# Substitutions in a nanobody designed against a Paenibacillus acyl carrier protein

The target is an acyl carrier protein from Paenibacillus, possibly one domain of it. The site is a largely helical surface where nonpolar side chains lie among acidic ones. The binder is a 125-residue nanobody, numbered sequentially rather than by an antibody scheme. All structures and binding outcomes here are computed, not measured.

Target sequence: MNKVEFINEFEENVVFVEVGSLNVESILADIEEWDSMATVATIALIDEHFDITLKAEKLTSCLTLGDIIALIQHKLEG

Starting nanobody: QVQLVESGGGLVQAGGSLRLSCAASGRTLRYRIIGWFRQAPGKEREFVAAINGLLRETYYADSVKGRFTISRDNAKNTVYLQMNSLKPEDTAVYYCAAQRGYRGDPYDPSEYAYWGQGTQVTVSS

In the starting design, the first current lead, CDR1 residues R27 and R30 form salt bridges with target E12 and E48, while Y31 lies against target N13 and L45. CDR2 residues L54 and L55 cover target M37, V40 and A41. In CDR3, Y102 rests on target V14, F16, M37 and A41 and hydrogen-bonds to the V14 backbone, and R103 pairs with target E33 and D35.

## L to V at positions 54 and 55

Replacing both CDR2 leucines with valine is predicted to be tolerated. V54 touches target V40 as well as A41, whereas V55 only grazes M37 and loses V40 and A41. The gain and loss may offset each other. The current lead stays.

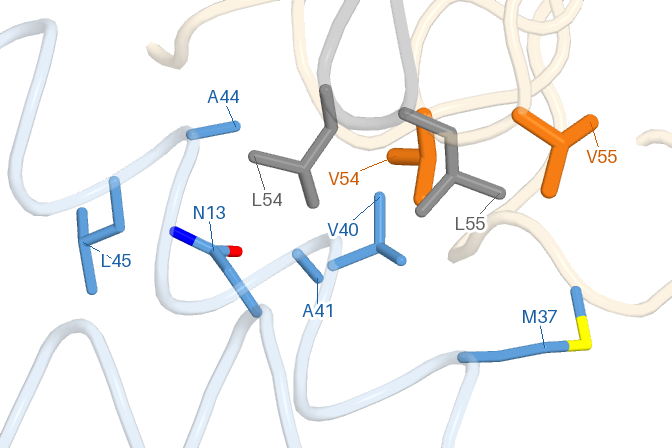
L to V at positions 54 and 55 near target M37, V40 and A41, with old side chains gray, new ones orange and target residues blue. In every panel, a dashed line is a polar contact in that particular model; only those that persist from model to model count as bonds in the text.

## R to Q at position 30, Y to V at position 102

This mutant is predicted to bind worse and is dropped. It cannot be placed reliably on the target. Glutamine lacks the charge that pairs with target E48, and valine lacks the ring and hydroxyl that engage V14 and its neighbors, so either loss could matter.

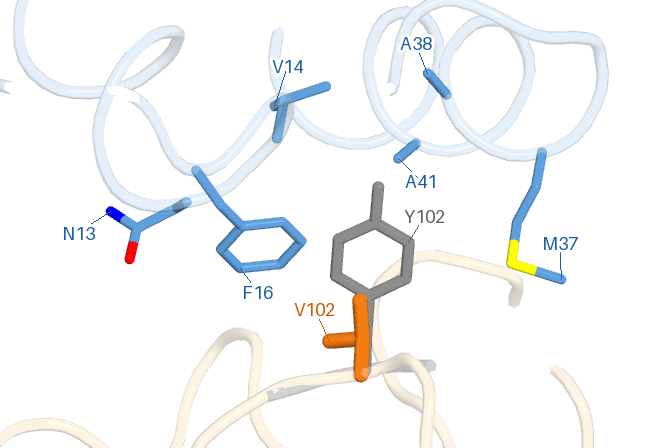
Y to V at position 102, overlaid on the earlier pose, with target V14, F16, M37 and A41.

## R to T at position 27, Y to V at position 102

Computed binding goes down with this pair, and the current lead stands. The pose is again uncertain. Threonine cannot reproduce the salt bridge to target E12. Valine 102 is shared with the previous mutant, which casts suspicion on it without isolating it.

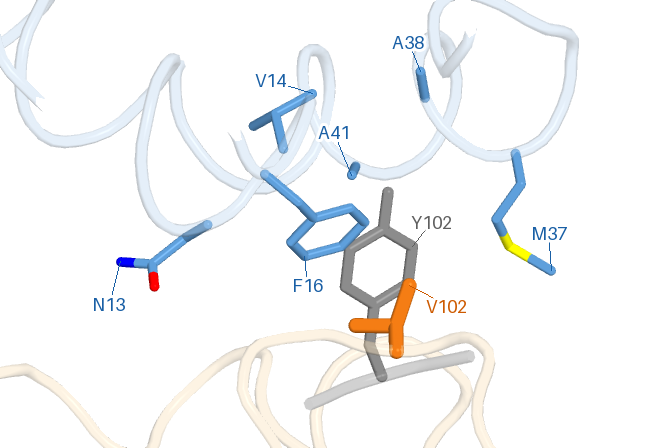
Y to V at position 102 with target V14, F16, M37 and A41.

## L to M at position 55, R to Y at position 103

These substitutions are expected to hurt and are not kept. No dependable pose emerges. Methionine preserves the nonpolar character of position 55, but tyrosine removes the charge facing target E33 and D35, plausibly the more disruptive change.

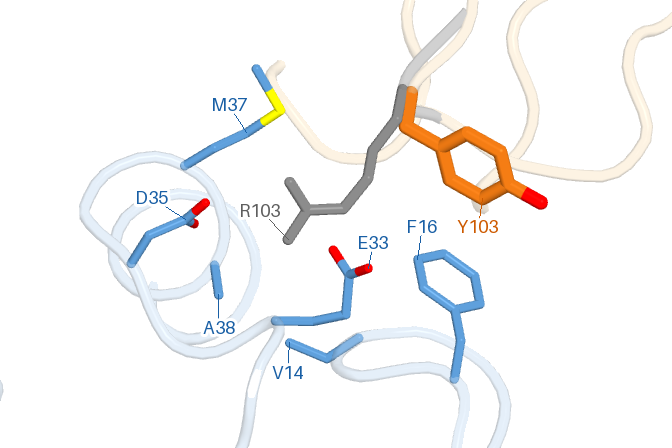
R to Y at position 103, overlaid on the earlier pose, with target F16, E33, D35 and M37.

## L to F at position 55

With phenylalanine here, computed binding goes up sharply, and the mutant becomes the current lead. F55 retains target M37 and V40 but gives up A41. Elsewhere, binder Y31 trades a hydrogen bond to target E9 for one to E48. The benefit probably comes from fit, with a broad, rigid ring covering the methionine and valine better than leucine does.

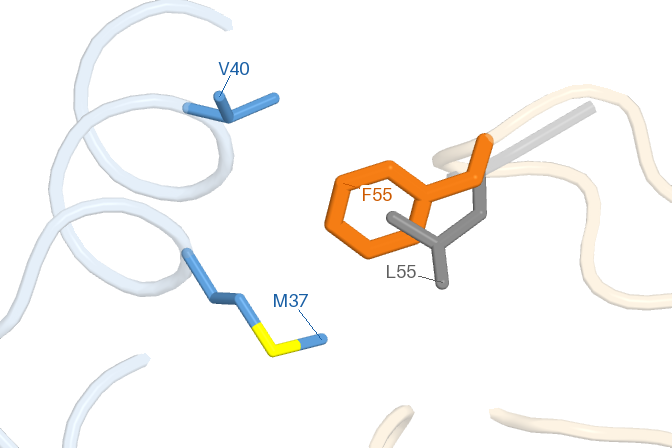
L to F at position 55 with target M37 and V40, the old binder overlaid on the new pose.

## R to I at position 27, R to Y at position 100

This mutant is a far poorer predicted binder and is discarded. Its placement is unresolved. In the current lead, R27 pairs with target E12, while R100 in CDR3 only brushes F16. Removing two positive charges may weaken attraction to this acidic target.

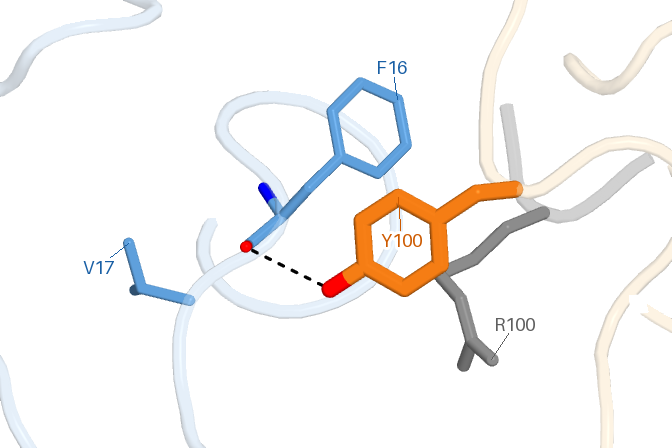
R to Y at position 100 with target F16 and V17.

## T to S at position 28, Y to R at position 107

Together these are predicted to be advantageous, and both are carried forward. Position 28 in CDR1 shifts from a faint contact with target N13 to one with E48, and position 107 in CDR3 has no consistent contact before or after. Binder R30 moves its salt bridge from target E48 to D47 and settles against A44, whose backbone gains a hydrogen bond from Y31. This rearrangement or the added charge may help, but neither substitution can be credited alone.

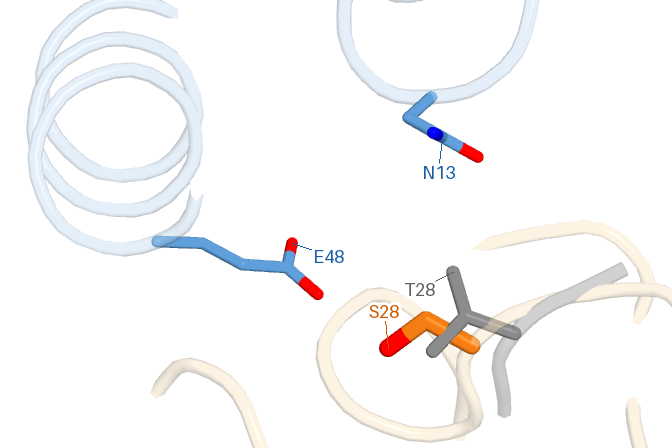
T to S at position 28 with target N13 and E48.

## Y to T at position 31, F to Y at position 55

The double mutant is predicted to bind worse and is set aside. T31 hydrogen-bonds to target N13 and touches A44, but loses tyrosine's contacts with L45 and E48. Y55 keeps M37 and loses V40, perhaps because its hydroxyl suits this nonpolar surface poorly. New salt bridges from binder R32 to target E9 and E12 apparently do not compensate.

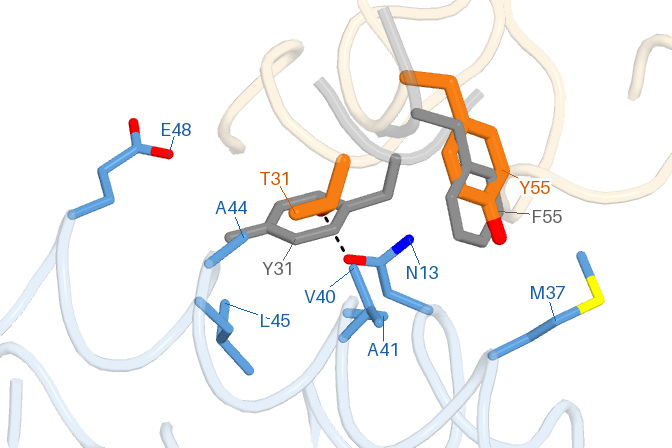
Y to T at position 31 and F to Y at position 55, with target N13, M37, V40, A44, L45 and E48.

## F to L at position 55

Restoring leucine makes computed binding go down steeply, so F55 stays. The mutant has no trustworthy pose. This single reversal supports the value of the ring against target M37 and V40, even with S28 and R107 present.

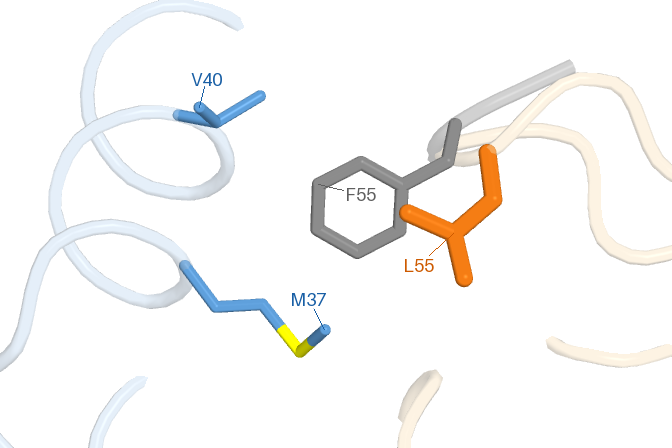
F to L at position 55 with target M37 and V40.

## Q to M at position 99

Methionine at this CDR3 position leaves computed binding about the same and is not adopted. Neither side chain contacts the target consistently, which probably explains the indifference.

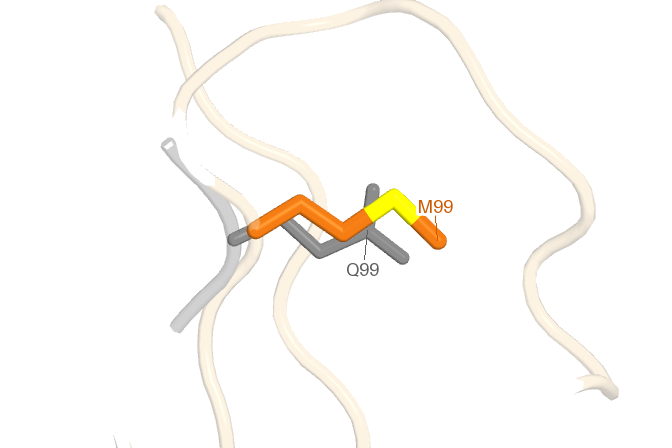
Q to M at position 99, with no target residue close enough to be drawn.

## Y to F at position 31, R to L at position 32

This CDR1 pair is predicted to be tolerated, and the current lead is retained. F31 still lies against target N13, A44 and L45 but loses tyrosine's hydrogen bonds. L32 gives up the hydrogen bond to N13, and binder R27 forms one instead. Set beside the threonine mutant, this suggests that the ring at position 31 matters more than its hydroxyl.

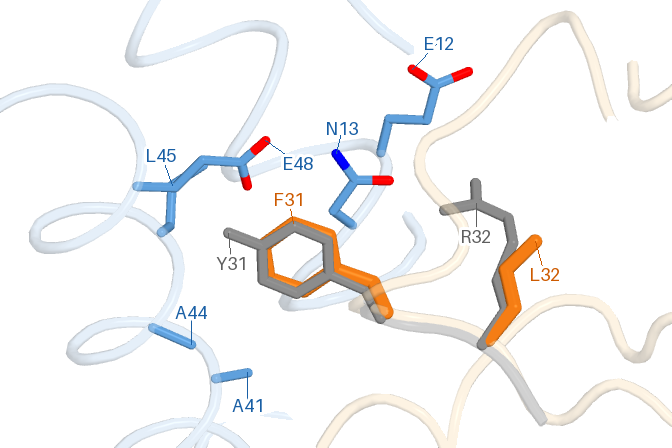
Y to F at position 31 and R to L at position 32, with target N13, A44, L45 and E48.

## R to Y at position 30, Y to G at position 102

The combination is predicted to be severely damaging and is dropped. Its position on the target is uncertain. Tyrosine cannot form the salt bridge to target D47, and glycine leaves no side chain to cover F16, M37 and A41, while probably loosening CDR3.

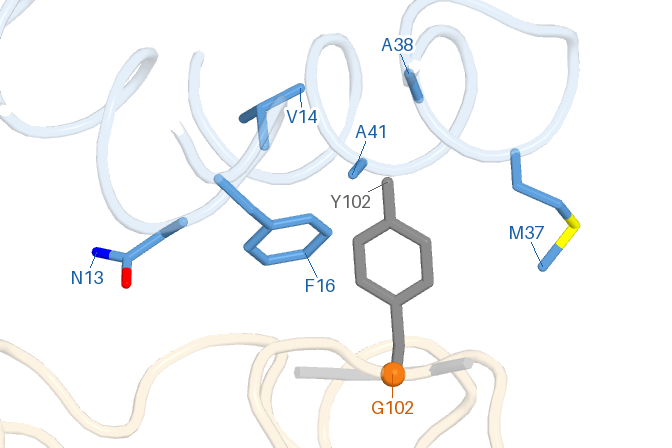
Y to G at position 102 with target V14, F16, M37 and A41.

## F to Y at position 55, G to W at position 101

Computed binding goes down markedly, and neither substitution is kept. No reliable pose is found. G101 in CDR3 just reaches target F16, and tryptophan may crowd that spot or distort the loop. The hydroxyl added near target M37 and V40 could also contribute.

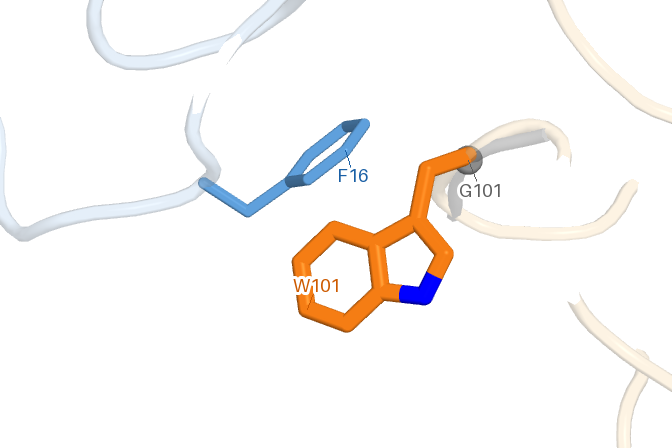
G to W at position 101, overlaid on the earlier pose, with target F16.

## R to L at position 32, R to G at position 56

This mutant is a better predicted binder and becomes the current lead. Binder R27 again replaces R32 in hydrogen-bonding to target N13, and Y31 loses its bond to the A44 backbone. Position 56 in CDR2 has no lasting contact either way, so the contacts do not explain the gain. Glycine might ease the loop beside F55, but it is not tested alone.

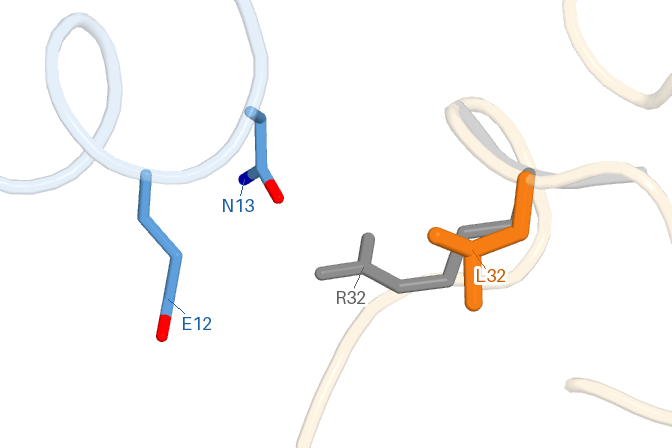
R to L at position 32 with target E12 and N13.

## L to I at position 54, F to W at position 55

These substitutions are expected to hurt greatly and are rejected. I54 still meets target V40 and A41, and W55 still meets M37 and V40, while binder Y31 loses its hydrogen bond to the target L45 backbone. Such similar contacts explain little, though altered branching or a larger ring may spoil the fit.

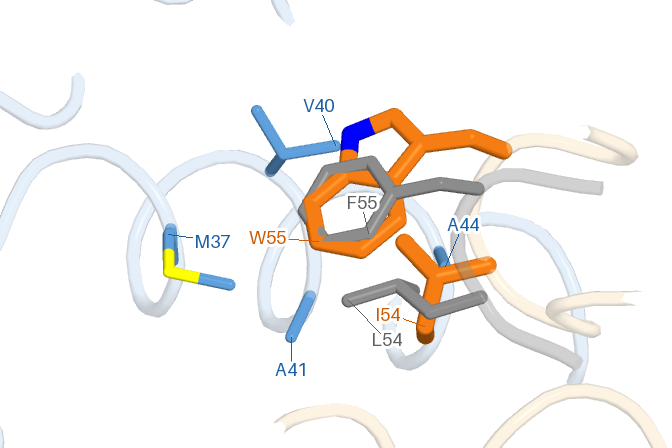
L to I at position 54 and F to W at position 55, with target M37, V40 and A41.

## R to K at positions 30 and 100

The lysine mutant is predicted to bind worse, so both arginines remain. K30 loses the salt bridge to target D47 and only skims A44 and E48. K100, like R100, hardly reaches F16. Since charge is conserved, arginine's reach and hydrogen-bonding geometry may be what counts.

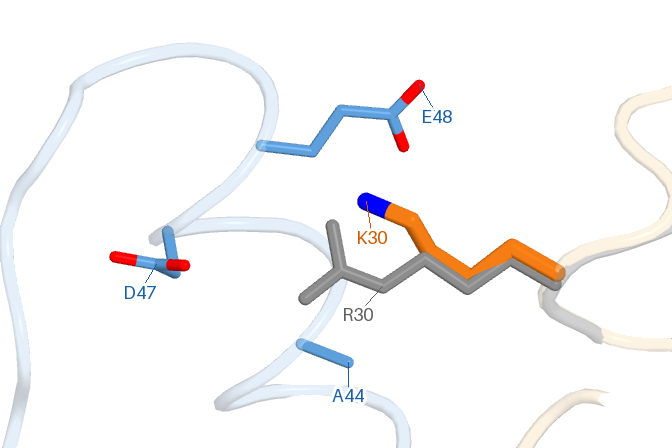
R to K at position 30 with target A44, D47 and E48.

## R to S at position 30, G to H at position 101

This pair is predicted to be strongly damaging and is not kept. The short S30 loses target A44 and D47. Binder H101 and R103 both gain packing against target F16, which apparently cannot offset that loss, although histidine may itself strain the loop.

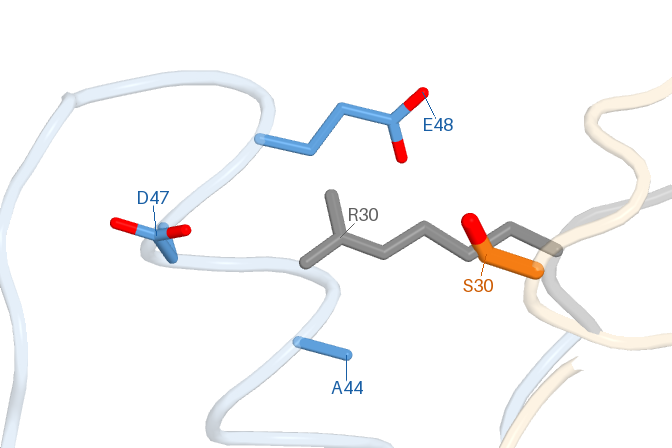
R to S at position 30 with target A44, D47 and E48.

## Final design and what the target favors

The best design carries T to S at position 28, R to L at 32, L to F at 55, R to G at 56 and Y to R at 107. It is predicted to bind far better than the start, with a moderately confident interface.

Final nanobody: QVQLVESGGGLVQAGGSLRLSCAASGRSLRYLIIGWFRQAPGKEREFVAAINGLFGETYYADSVKGRFTISRDNAKNTVYLQMNSLKPEDTAVYYCAAQRGYRGDPRDPSEYAYWGQGTQVTVSS

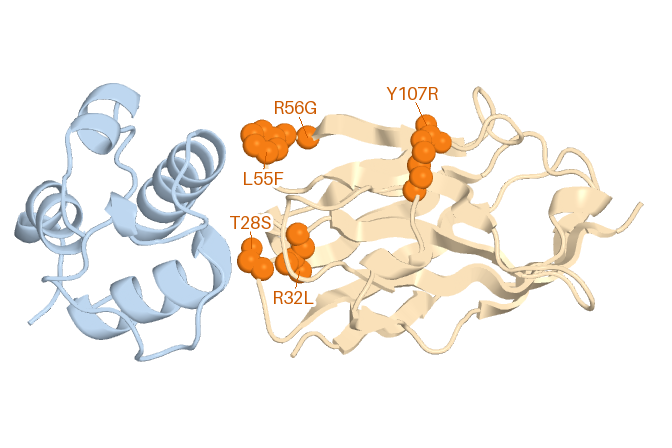
The final complex, with the target pale blue, the binder pale orange and side chains that differ from the start as orange spheres.

The predictions favor a nonpolar center bordered by arginines. The clearest preference is phenylalanine at binder position 55, against target M37 and V40. Beside it, L54 covers V40 and A41. Position 31 appears to need an aromatic ring against target N13 and L45, and position 102 a tyrosine that covers F16, M37 and A41 while bonding to the V14 backbone. At the edges, binder R30 pairs with target D47, R103 pairs with E33 and D35, and R27 meets E12 and N13.

The predictions argue against leucine at position 55. On weaker evidence, from paired substitutions only, they also disfavor tyrosine or tryptophan there, small residues at 31 or 102, bulk at 101, and replacing the arginines at 27, 30, 100 or 103.